# Designing a minibinder against ribosome-binding factor A

A leucine on one of the target's β-strands is the landmark of this site, with methionines nearby and charged residues around the edges. The target is ribosome-binding factor A from Planctomycetota, and the binder is an 89-residue miniprotein. All structures and changes in binding described here are computed, and none has been measured.

Target sequence: MPSRRQEKVARIIRESVSDTIMSRLSDPRIKGLVSVTKVDVSPDLRNATVYLSIMADNDKIRNRTFKAIEHADRHIQTVLGQKMTSRYCPHLHFKQDVEYKKTMETLRLIDEAKKEFEEKEGARKELSPEQDGPVTEDHEE

Starting binder: MKEIIKILEFLLKNKIFEYIAPKGLPKESEDKLYMSLNADNGDSLKMYLRKEGNNIILYVKLSDGREKEFKGKTVKEAFEKLKEYLESQ

The predicted pose of the binder on its target:
């Protein structure tokens, strides 16, 4: 159960981290819709987990965006320390927000289906027909 | 900004902002839900949502430094106004 102090610190972190990601990182690997959706501060106020929601064209770009933000953790941490008036500055840990996983998986599956369709049309399907399996229902054609 | 407009159309059509906002949009007016939208060509929007009474306020900072606010009864309405604004520029 987060204390009032944990909640206050979490709001400060959410604002500072969001602003830094939006305004101070110029990494070209950051793509898509990026949002800080949650910050959990430990009871001793020494650690905070920052959850990022990233909506990107595919998993590769999404993970690249996440890693670019994670790689900037020292910069993000330094800016947070400048905005906090106390001597403590929680260590930041970044995670992807798994509660948006269903949405991200749906977008990814749409991309994969389009990609598979294009590859099958361009086809080498002929060479060694993986022996399917059993079959192929619409193969009557 | 044309690429950003296309991304906004996609996100609005698929209700993505309405999906994200319930998780992070604060119930109190003191907190904000921050977002950035980053297109492949380098265009970006820096945004936040907040509540003001029964209204949704969308603050946007464009890459050229312009700042705008859009008010709507819903998150969708606020983002539609943003899209219309960008289309007029």
């Amino acid at each position: 159960m987060p204390s009032r102090r944990q909640e206050k610190v979490a709001r400060i972190i959410r604002e500072s981290v969001s602003d830094t990601i939006m305004s101070r990182l110029s990494d070209p690997r950051i793509k898509g819709l990026v949002s800080v959706t949650k910050v959990d501060v430990s009871p001793d106020l020494r650690n905070a987990t920052v959850y990022l929601s990233i909506m990107a064209d595919n998993d590769k770009i999404r993970n690249r965006t996440f890693k670019a933000i994670e790689h900037a953790d020292r910069h993000i941490q330094t800016v947070l320390g400048q905005k906090m008036t106390s001597r403590y500055c929680p260590h930041l840990h970044f995670k992807q927000d798994v509660e948006y996983k269903k949405t991200m998986e749906t977008l990814r599956l749409i991309d994969e289906a389009k990609k598979e369709f294009e590859e099958k049309e361009g086809a080498r399907k002929e060479l060694s027909p993986e022996q399917d399996g059993p079959v192929t229902e619409d193969h009557e054609e | 900004m044309k690429e950003i407009i296309k991304i906004l159309e996609f996100l609005l059509k698929n209700k993505i902002f309405e999906y994200i906002a319930p998780k992070g949009l604060p119930k109190e007016s003191e907190d904000k839900l921050y977002m950035s939208l980053n297109a492949d060509n380098g265009d970006s929007l820096k945004m936040y949502l907040r509540k003001e009474g029964n209204n949704i306020i969308l603050y946007v900072k464009l890459s050229d430094g312009r700042e705008k606010e859009f008010k709507g009864k819903t998150v969708k309405e606020a983002f539609e106004k943003l899209k219309e604004y960008l289309e007029s520029q």

In the starting model, the binder's first strand pairs with the target's backbone at Gly32 and Val34, while its first two helices reach toward target Leu33, Met55 and Tyr100. Each trial changes the running best and is compared with it.

## The helices and the charged loops

Trial 1 combines I16M and A39Q. Binder Ile16, in helix 2, rests against target Met55, and Ala39, in strand 1, just grazes target Lys31. Predicted binding strength shrinks. Met16 extends its reach to target Tyr100 and Met104, while Gln39 finds no steady partner and binder Asp40 trades its backbone hydrogen bond to Lys31 for a salt bridge. Either change could be responsible, and neither is kept.

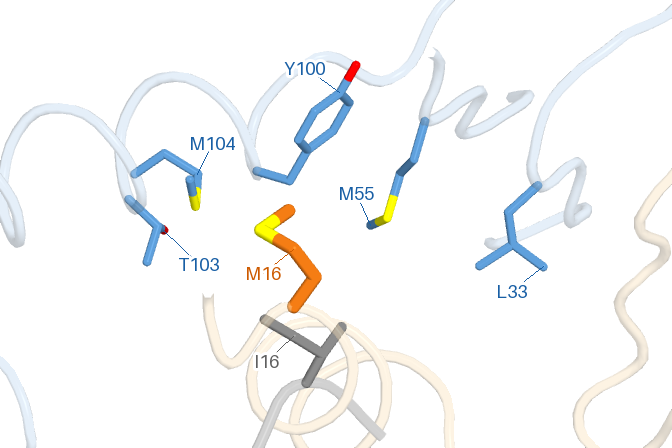
I16M beside target Leu33, Met55, Tyr100, Thr103 and Met104, with the old side chain gray, the new one orange and target residues blue. Dashes in these pictures mark polar contacts in a single prediction; the description keeps to bonds found in a majority of the models.

Trial 2 makes F10H and L11K in helix 1, where Phe10 brushes target Leu107 and Leu11 lies against target Leu33. The modelled interface binds far worse. The variant cannot be placed reliably on the target, plausibly because polar groups now face a greasy patch, though the two changes cannot be separated.

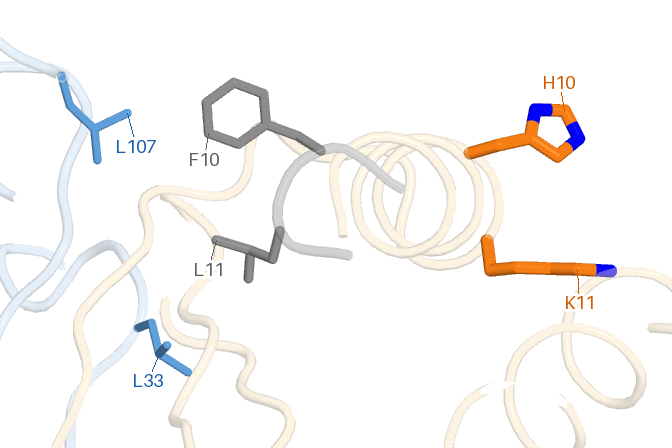
F10H and L11K, laid onto the earlier design's pose, with target Leu33 and Leu107.

Trial 3 is D31E, at a loop aspartate that leans on target Arg11 and forms a salt bridge with it. This leaves predicted affinity about as it is. Glu31 holds Arg11 and also reaches target Arg14, while binder Ser36 slips off target Met22. An extra salt bridge may be worth little where water competes for the charges. Asp31 stays.

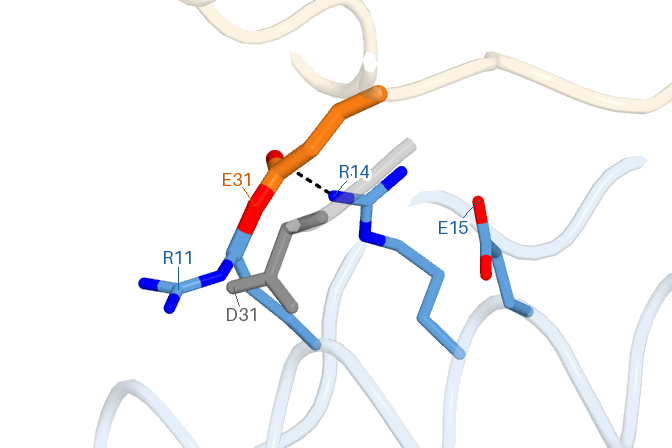
D31E with target Arg11, Arg14 and Glu15.

Trial 4 reverses a loop charge with D40K. Binder Asp40 hydrogen-bonds to target Lys31 through the backbone and sits near the like charge of target Asp57. The variant is expected to fall short of the running best. Lys40 does bridge to Asp57 and touch Lys31, but the backbone bond goes, as does the salt bridge from binder Lys23 to target Asp97. Those losses may outweigh the relief from repulsion.

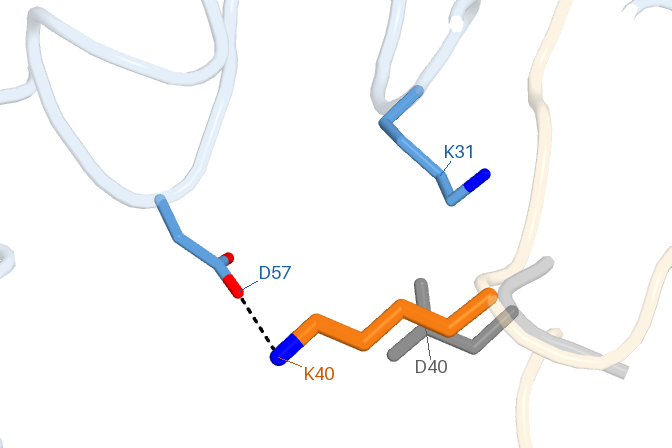
D40K with target Lys31 and Asp57.

## The central strand and helix 2

Trial 5 is L37I, at a strand 1 residue that sits against target Leu33. The change appears to boost predicted binding, and it becomes part of the running best. Ile37 keeps that contact. Binder Met35 now meets Leu33 too and Asn14 meets target Met104, while Phe17 eases off Leu33 and Ser36 off Met22. Isoleucine branches at its β-carbon and favors strands, so it may steady the pairing edge while staying hydrophobic.

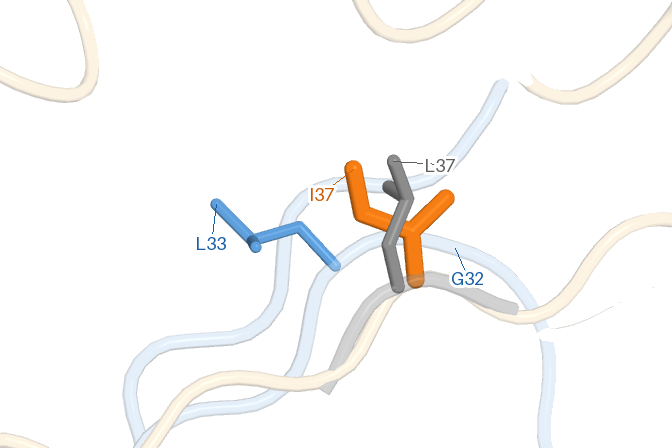
L37I with target Gly32 and Leu33.

Trial 6 pairs I20H with Y48F. Ile20, in helix 2, lightly touches target Leu33, Ser35 and Thr37, and Tyr48, in strand 2, now lies against target Met22. Computed binding strength drops sharply. His20 hydrogen-bonds to target Ser35 and Ser53 and contacts Thr37, but Phe48 has no steady contact and binder Lys23 loses Asp97. Burying a polar ring may cost more than its bonds repay, although Y48F could also be the cause.

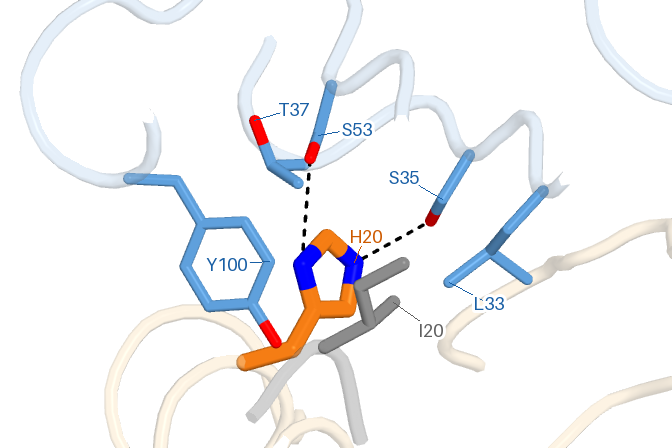
I20H with target Leu33, Ser35, Thr37, Ser53 and Tyr100.

Trial 7 is K23R, replacing the helix 2 lysine that forms salt bridges with target Asp97 and Glu99. The interface is predicted to bind much worse. Arg23 keeps the bridge to Asp97 but merely rests against Glu99, and binder Tyr48 leaves Met22. Lysine's compact charged tip may fit between these acids better than a broad guanidinium group does.

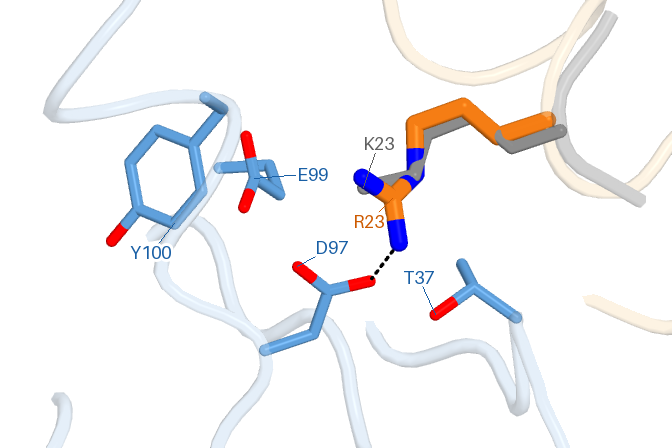
K23R with target Thr37, Asp97, Glu99 and Tyr100.

Trial 8 is N38M, in strand 1. Binder Asn38 contacts target Ile30 and Lys31, and it bonds to the backbone of target Gly32 through both its main chain and its side chain. The change greatly weakens predicted affinity. No trustworthy complex emerges, so the reason is a guess: methionine may be too long for a spot where the backbones come so close.

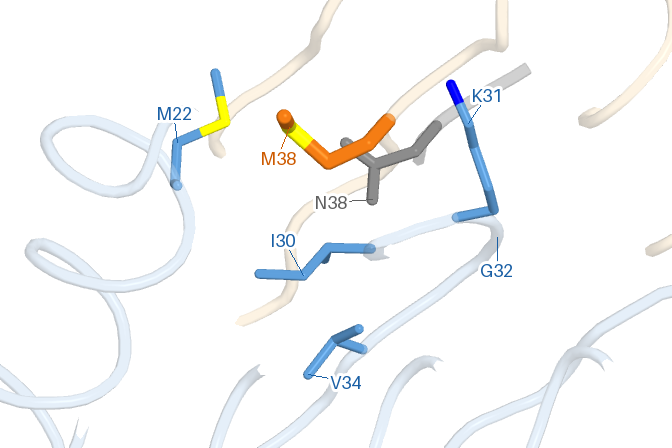
N38M with target Met22, Ile30, Lys31, Gly32 and Val34.

## Around the target's Leu33 and Met104

Trial 9 makes L11W and L33I. Binder Leu11 touches target Leu33, while the binder's own Leu33, in strand 1, skims target Arg14, Ser35 and Val36. The variant is expected to fall far below the running best. Its position on the target is uncertain. Tryptophan might overfill the space by target Leu33, but L33I may contribute as well.

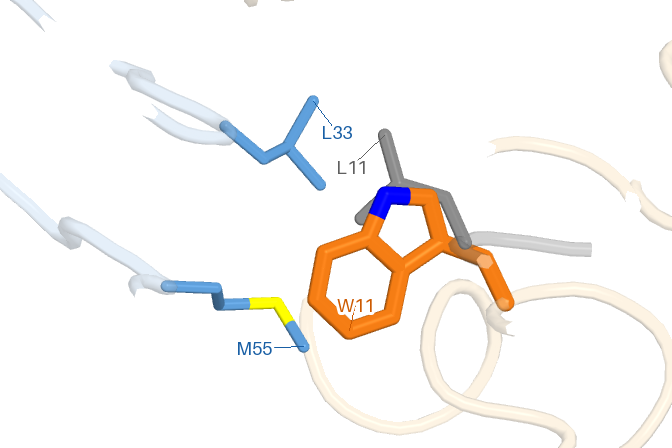
L11W with target Leu33 and Met55.

Trial 10 combines N14I and F17Y. Asn14, in helix 1, meets target Met104, and Phe17, in helix 2, has only a glancing contact with target Leu33. In the prediction, the pair severely compromises binding. Again there is no dependable complex to inspect. A hydroxyl in hydrophobic surroundings or a branched residue at the helix end could each be disruptive.

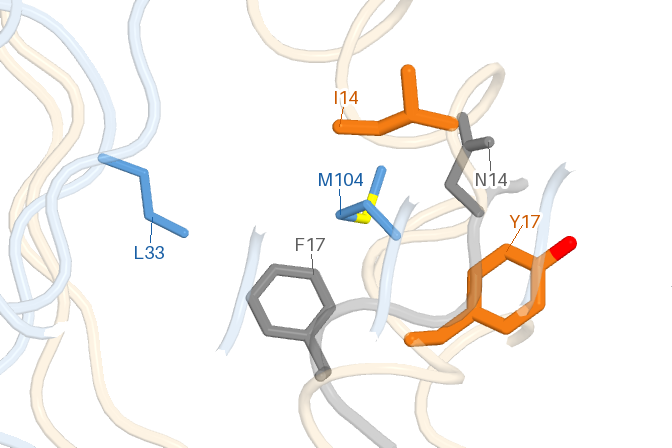
N14I and F17Y with target Leu33 and Met104.

## The arginine-facing loop and the pairing strand

Trial 11 is K32R, at a loop lysine that has a backbone hydrogen bond with target Arg14. Predicted binding strength falls. Arg32 forms a salt bridge with target Glu15, but the Arg14 bond disappears and binder Tyr48 leaves Met22. Reaching for the acid may pull the loop out of a better position.

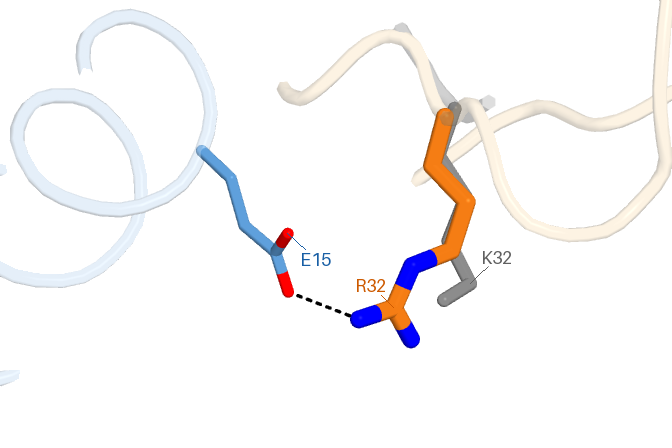
K32R with target Glu15.

Trial 12 is N38E, replacing the asparagine that lies by target Ile30 and Lys31 and bonds to Gly32. The computed interface binds far worse. The variant has no convincing placement. Glutamate is long, like methionine, and its charge may also sit badly beside backbone carbonyls.

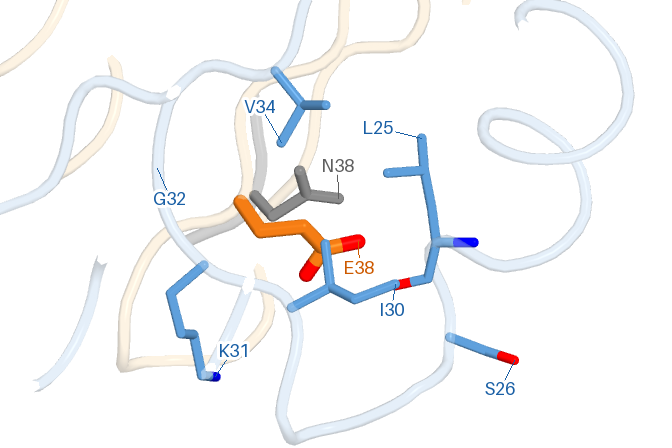
N38E with target Leu25, Ser26, Ile30, Lys31, Gly32 and Val34.

Trial 13 repeats D31E, this time with Ile37 present and Asp31 already bridging to both target Arg11 and Arg14. Here the change weakens predicted affinity. Glu31 keeps the same partners, while binder Ile37 loses target Leu33 and Tyr48 loses Met22, despite new Met22 contacts from Ser36 and Lys46. In neither background does the extra length help, and here it may shift the strand.

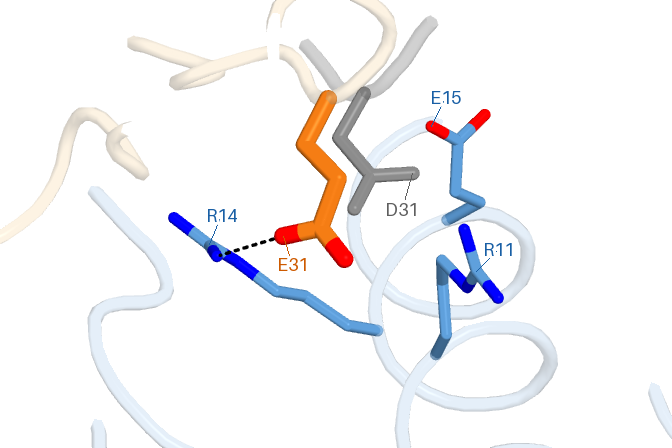
D31E with target Arg11, Arg14 and Glu15.

Trial 14 is S36Y, at a strand 1 serine whose backbone pairs with target Val34. The variant is expected to trail the running best by a wide margin. Tyr36 keeps the pairing and spreads across target Ile21, Met22, Leu25, Ile30 and Val34. However, binder Asn38 swaps its packing against Ile30 and Lys31 for bonds to the Leu25 and Ile30 backbone, and binder Lys32 loses Arg14. The ring may act as a wedge, so that its many contacts reflect crowding.

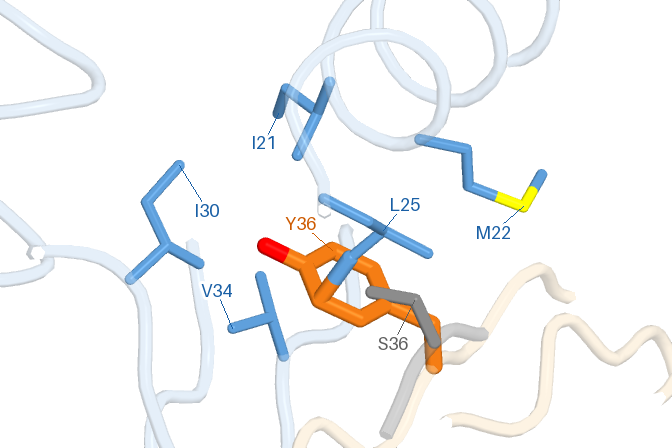
S36Y with target Ile21, Met22, Leu25, Ile30 and Val34.

Trial 15 is N38S, again at the asparagine facing target Ile30, Lys31 and Gly32. By the calculation, it appears to boost binding, and it joins Ile37 in the running best. Ser38 keeps the Lys31 contact and the main-chain pairing with Gly32, giving up Ile30 and the side-chain hydrogen bond. Binder Ser36 and Ser44 now reach target Leu25, and Ser36 regains Met22, though Asn14 leaves Met104. Taken with the methionine and glutamate results, this suggests that a small residue lets the sheet settle closer.

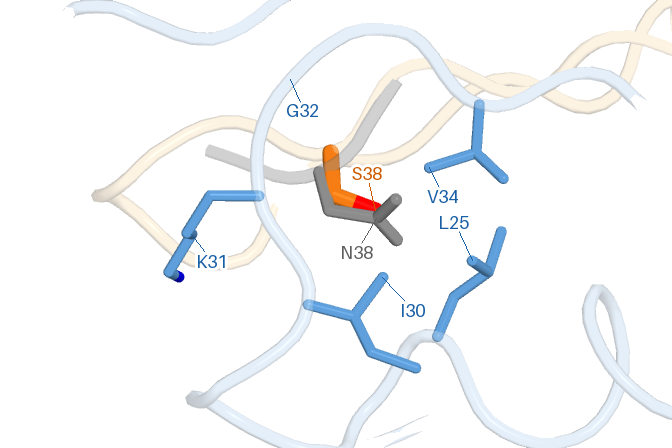
N38S with target Leu25, Ile30, Lys31, Gly32 and Val34.

Trial 16 is A39V, at the next residue along, which now has a backbone hydrogen bond with target Lys31. Modelled binding strength shrinks greatly. The variant cannot be positioned with confidence. Valine usually suits strands, but room may be short here, which would also fit the result for the variant carrying Gln39.

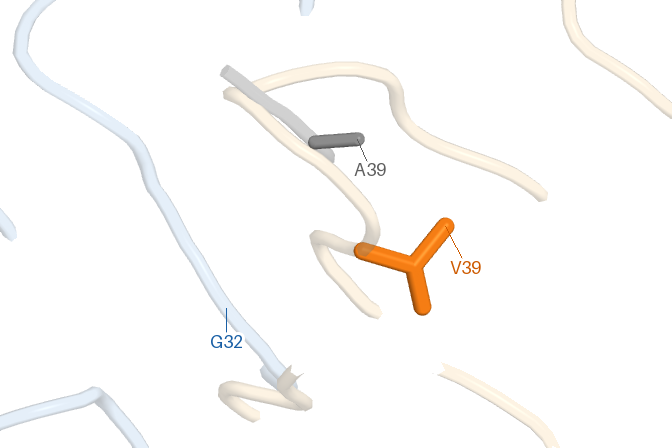
A39V, laid onto the earlier design's pose, with target Gly32.

## Helix 2 and the face of the sheet

Trial 17 makes P22E and G24A in helix 2. Pro22 has no lasting target contact, and Gly24 only grazes target Arg14 and Thr37. The interface is predicted to bind better, and both changes are carried forward. Glu22 remains out of contact, while Ala24 touches Thr37 and makes a backbone hydrogen bond with Arg14. Binder Asp31 loses its Arg14 bridge, and Ser36 and Tyr48 leave Met22. Replacing proline and glycine may firm up the helix, but neither change is tested alone.

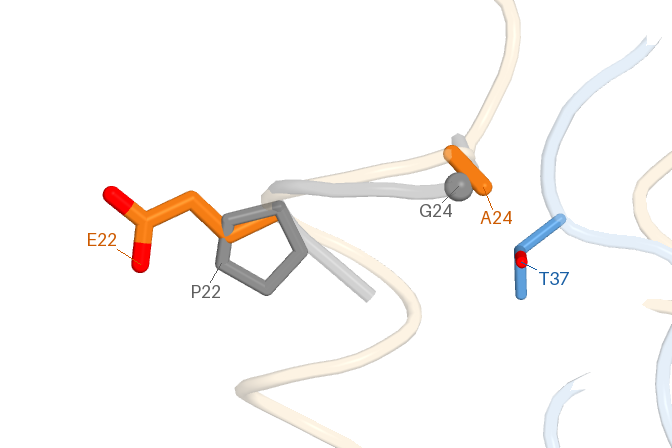
G24A and P22E with target Thr37.

Trial 18 is F17K, at the helix 2 phenylalanine that just brushes target Leu33. It strongly weakens predicted affinity. Lys17 has no steady partner, binder Ile16 loses target Met104, and Leu11 gains Met55. These small shifts hardly explain the result, so Phe17 may mainly support the binder's own hydrophobic packing.

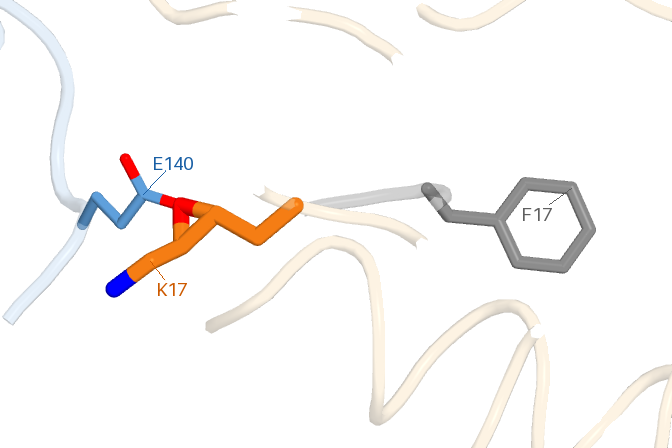
F17K, with the old binder laid onto the new pose and target Glu140 drawn.

Trial 19 combines M35G and K46R. Met35, in strand 1, lies against target Leu33, and Lys46, in strand 2, touches target Met22 and Leu25 and bonds to the Met22 backbone. The variant is expected to fall well short of the running best. Gly35 loses Leu33 and only skims the target, while Arg46 holds Met22 but loses Leu25. Elsewhere, the binder's Phe10–Met104, Lys23–Asp97 and Tyr34–Glu15 contacts with the target vanish, though Lys15 gains target Asp111 and Tyr19 gains Met55. Glycine may loosen the strand, but the blame cannot be divided.

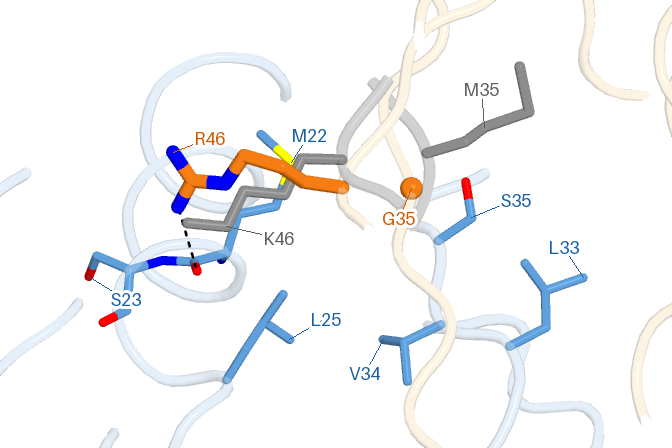
K46R and M35G with target Met22, Ser23, Leu25, Leu33, Val34 and Ser35.

## What the target wants from a binder

The overall best is the design from trial 17, carrying P22E, G24A, L37I and N38S. It is predicted to bind far better than the start, and its interface is modelled with confidence.

Final binder: MKEIIKILEFLLKNKIFEYIAEKALPKESEDKLYMSISADNGDSLKMYLRKEGNNIILYVKLSDGREKEFKGKTVKEAFEKLKEYLESQ

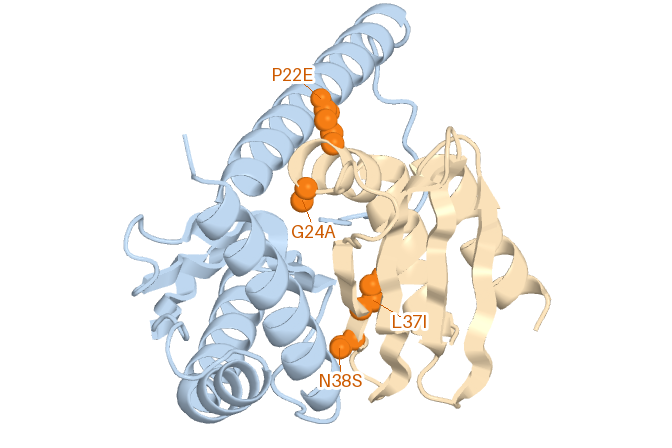
The final complex, with the target pale blue, the binder pale orange and side chains that differ from the start as orange spheres.

The predictions favor a close-fitting strand that pairs with target Gly32 and Val34. Its side chains do best small at binder positions 36, 38 and 39 (serine, serine and alanine), with a branched hydrophobic residue at 37. Binder Leu11, Ile20, Met35 and Ile37 surround target Leu33, supported by Phe17, while Phe10, Asn14, Ile16 and Tyr19 cover the patch formed by target Met55, Tyr100 and Met104. Binder Tyr34 and Lys46 hold target Met22, with Lys46 and the serines at 36 and 44 against Leu25.

At the edges, the models prefer lysine at 23 for target Asp97 and Glu99, aspartate at 31 for target Arg11, and the helix-friendly pair of Glu22 and Ala24. They disfavor bulk at 36, 38 and 39, charge at 17, and longer versions of the charged residues at 23, 31 and 32. Added salt bridges or packing bring no predicted gain in these trials when they come at the expense of the existing backbone hydrogen bonds.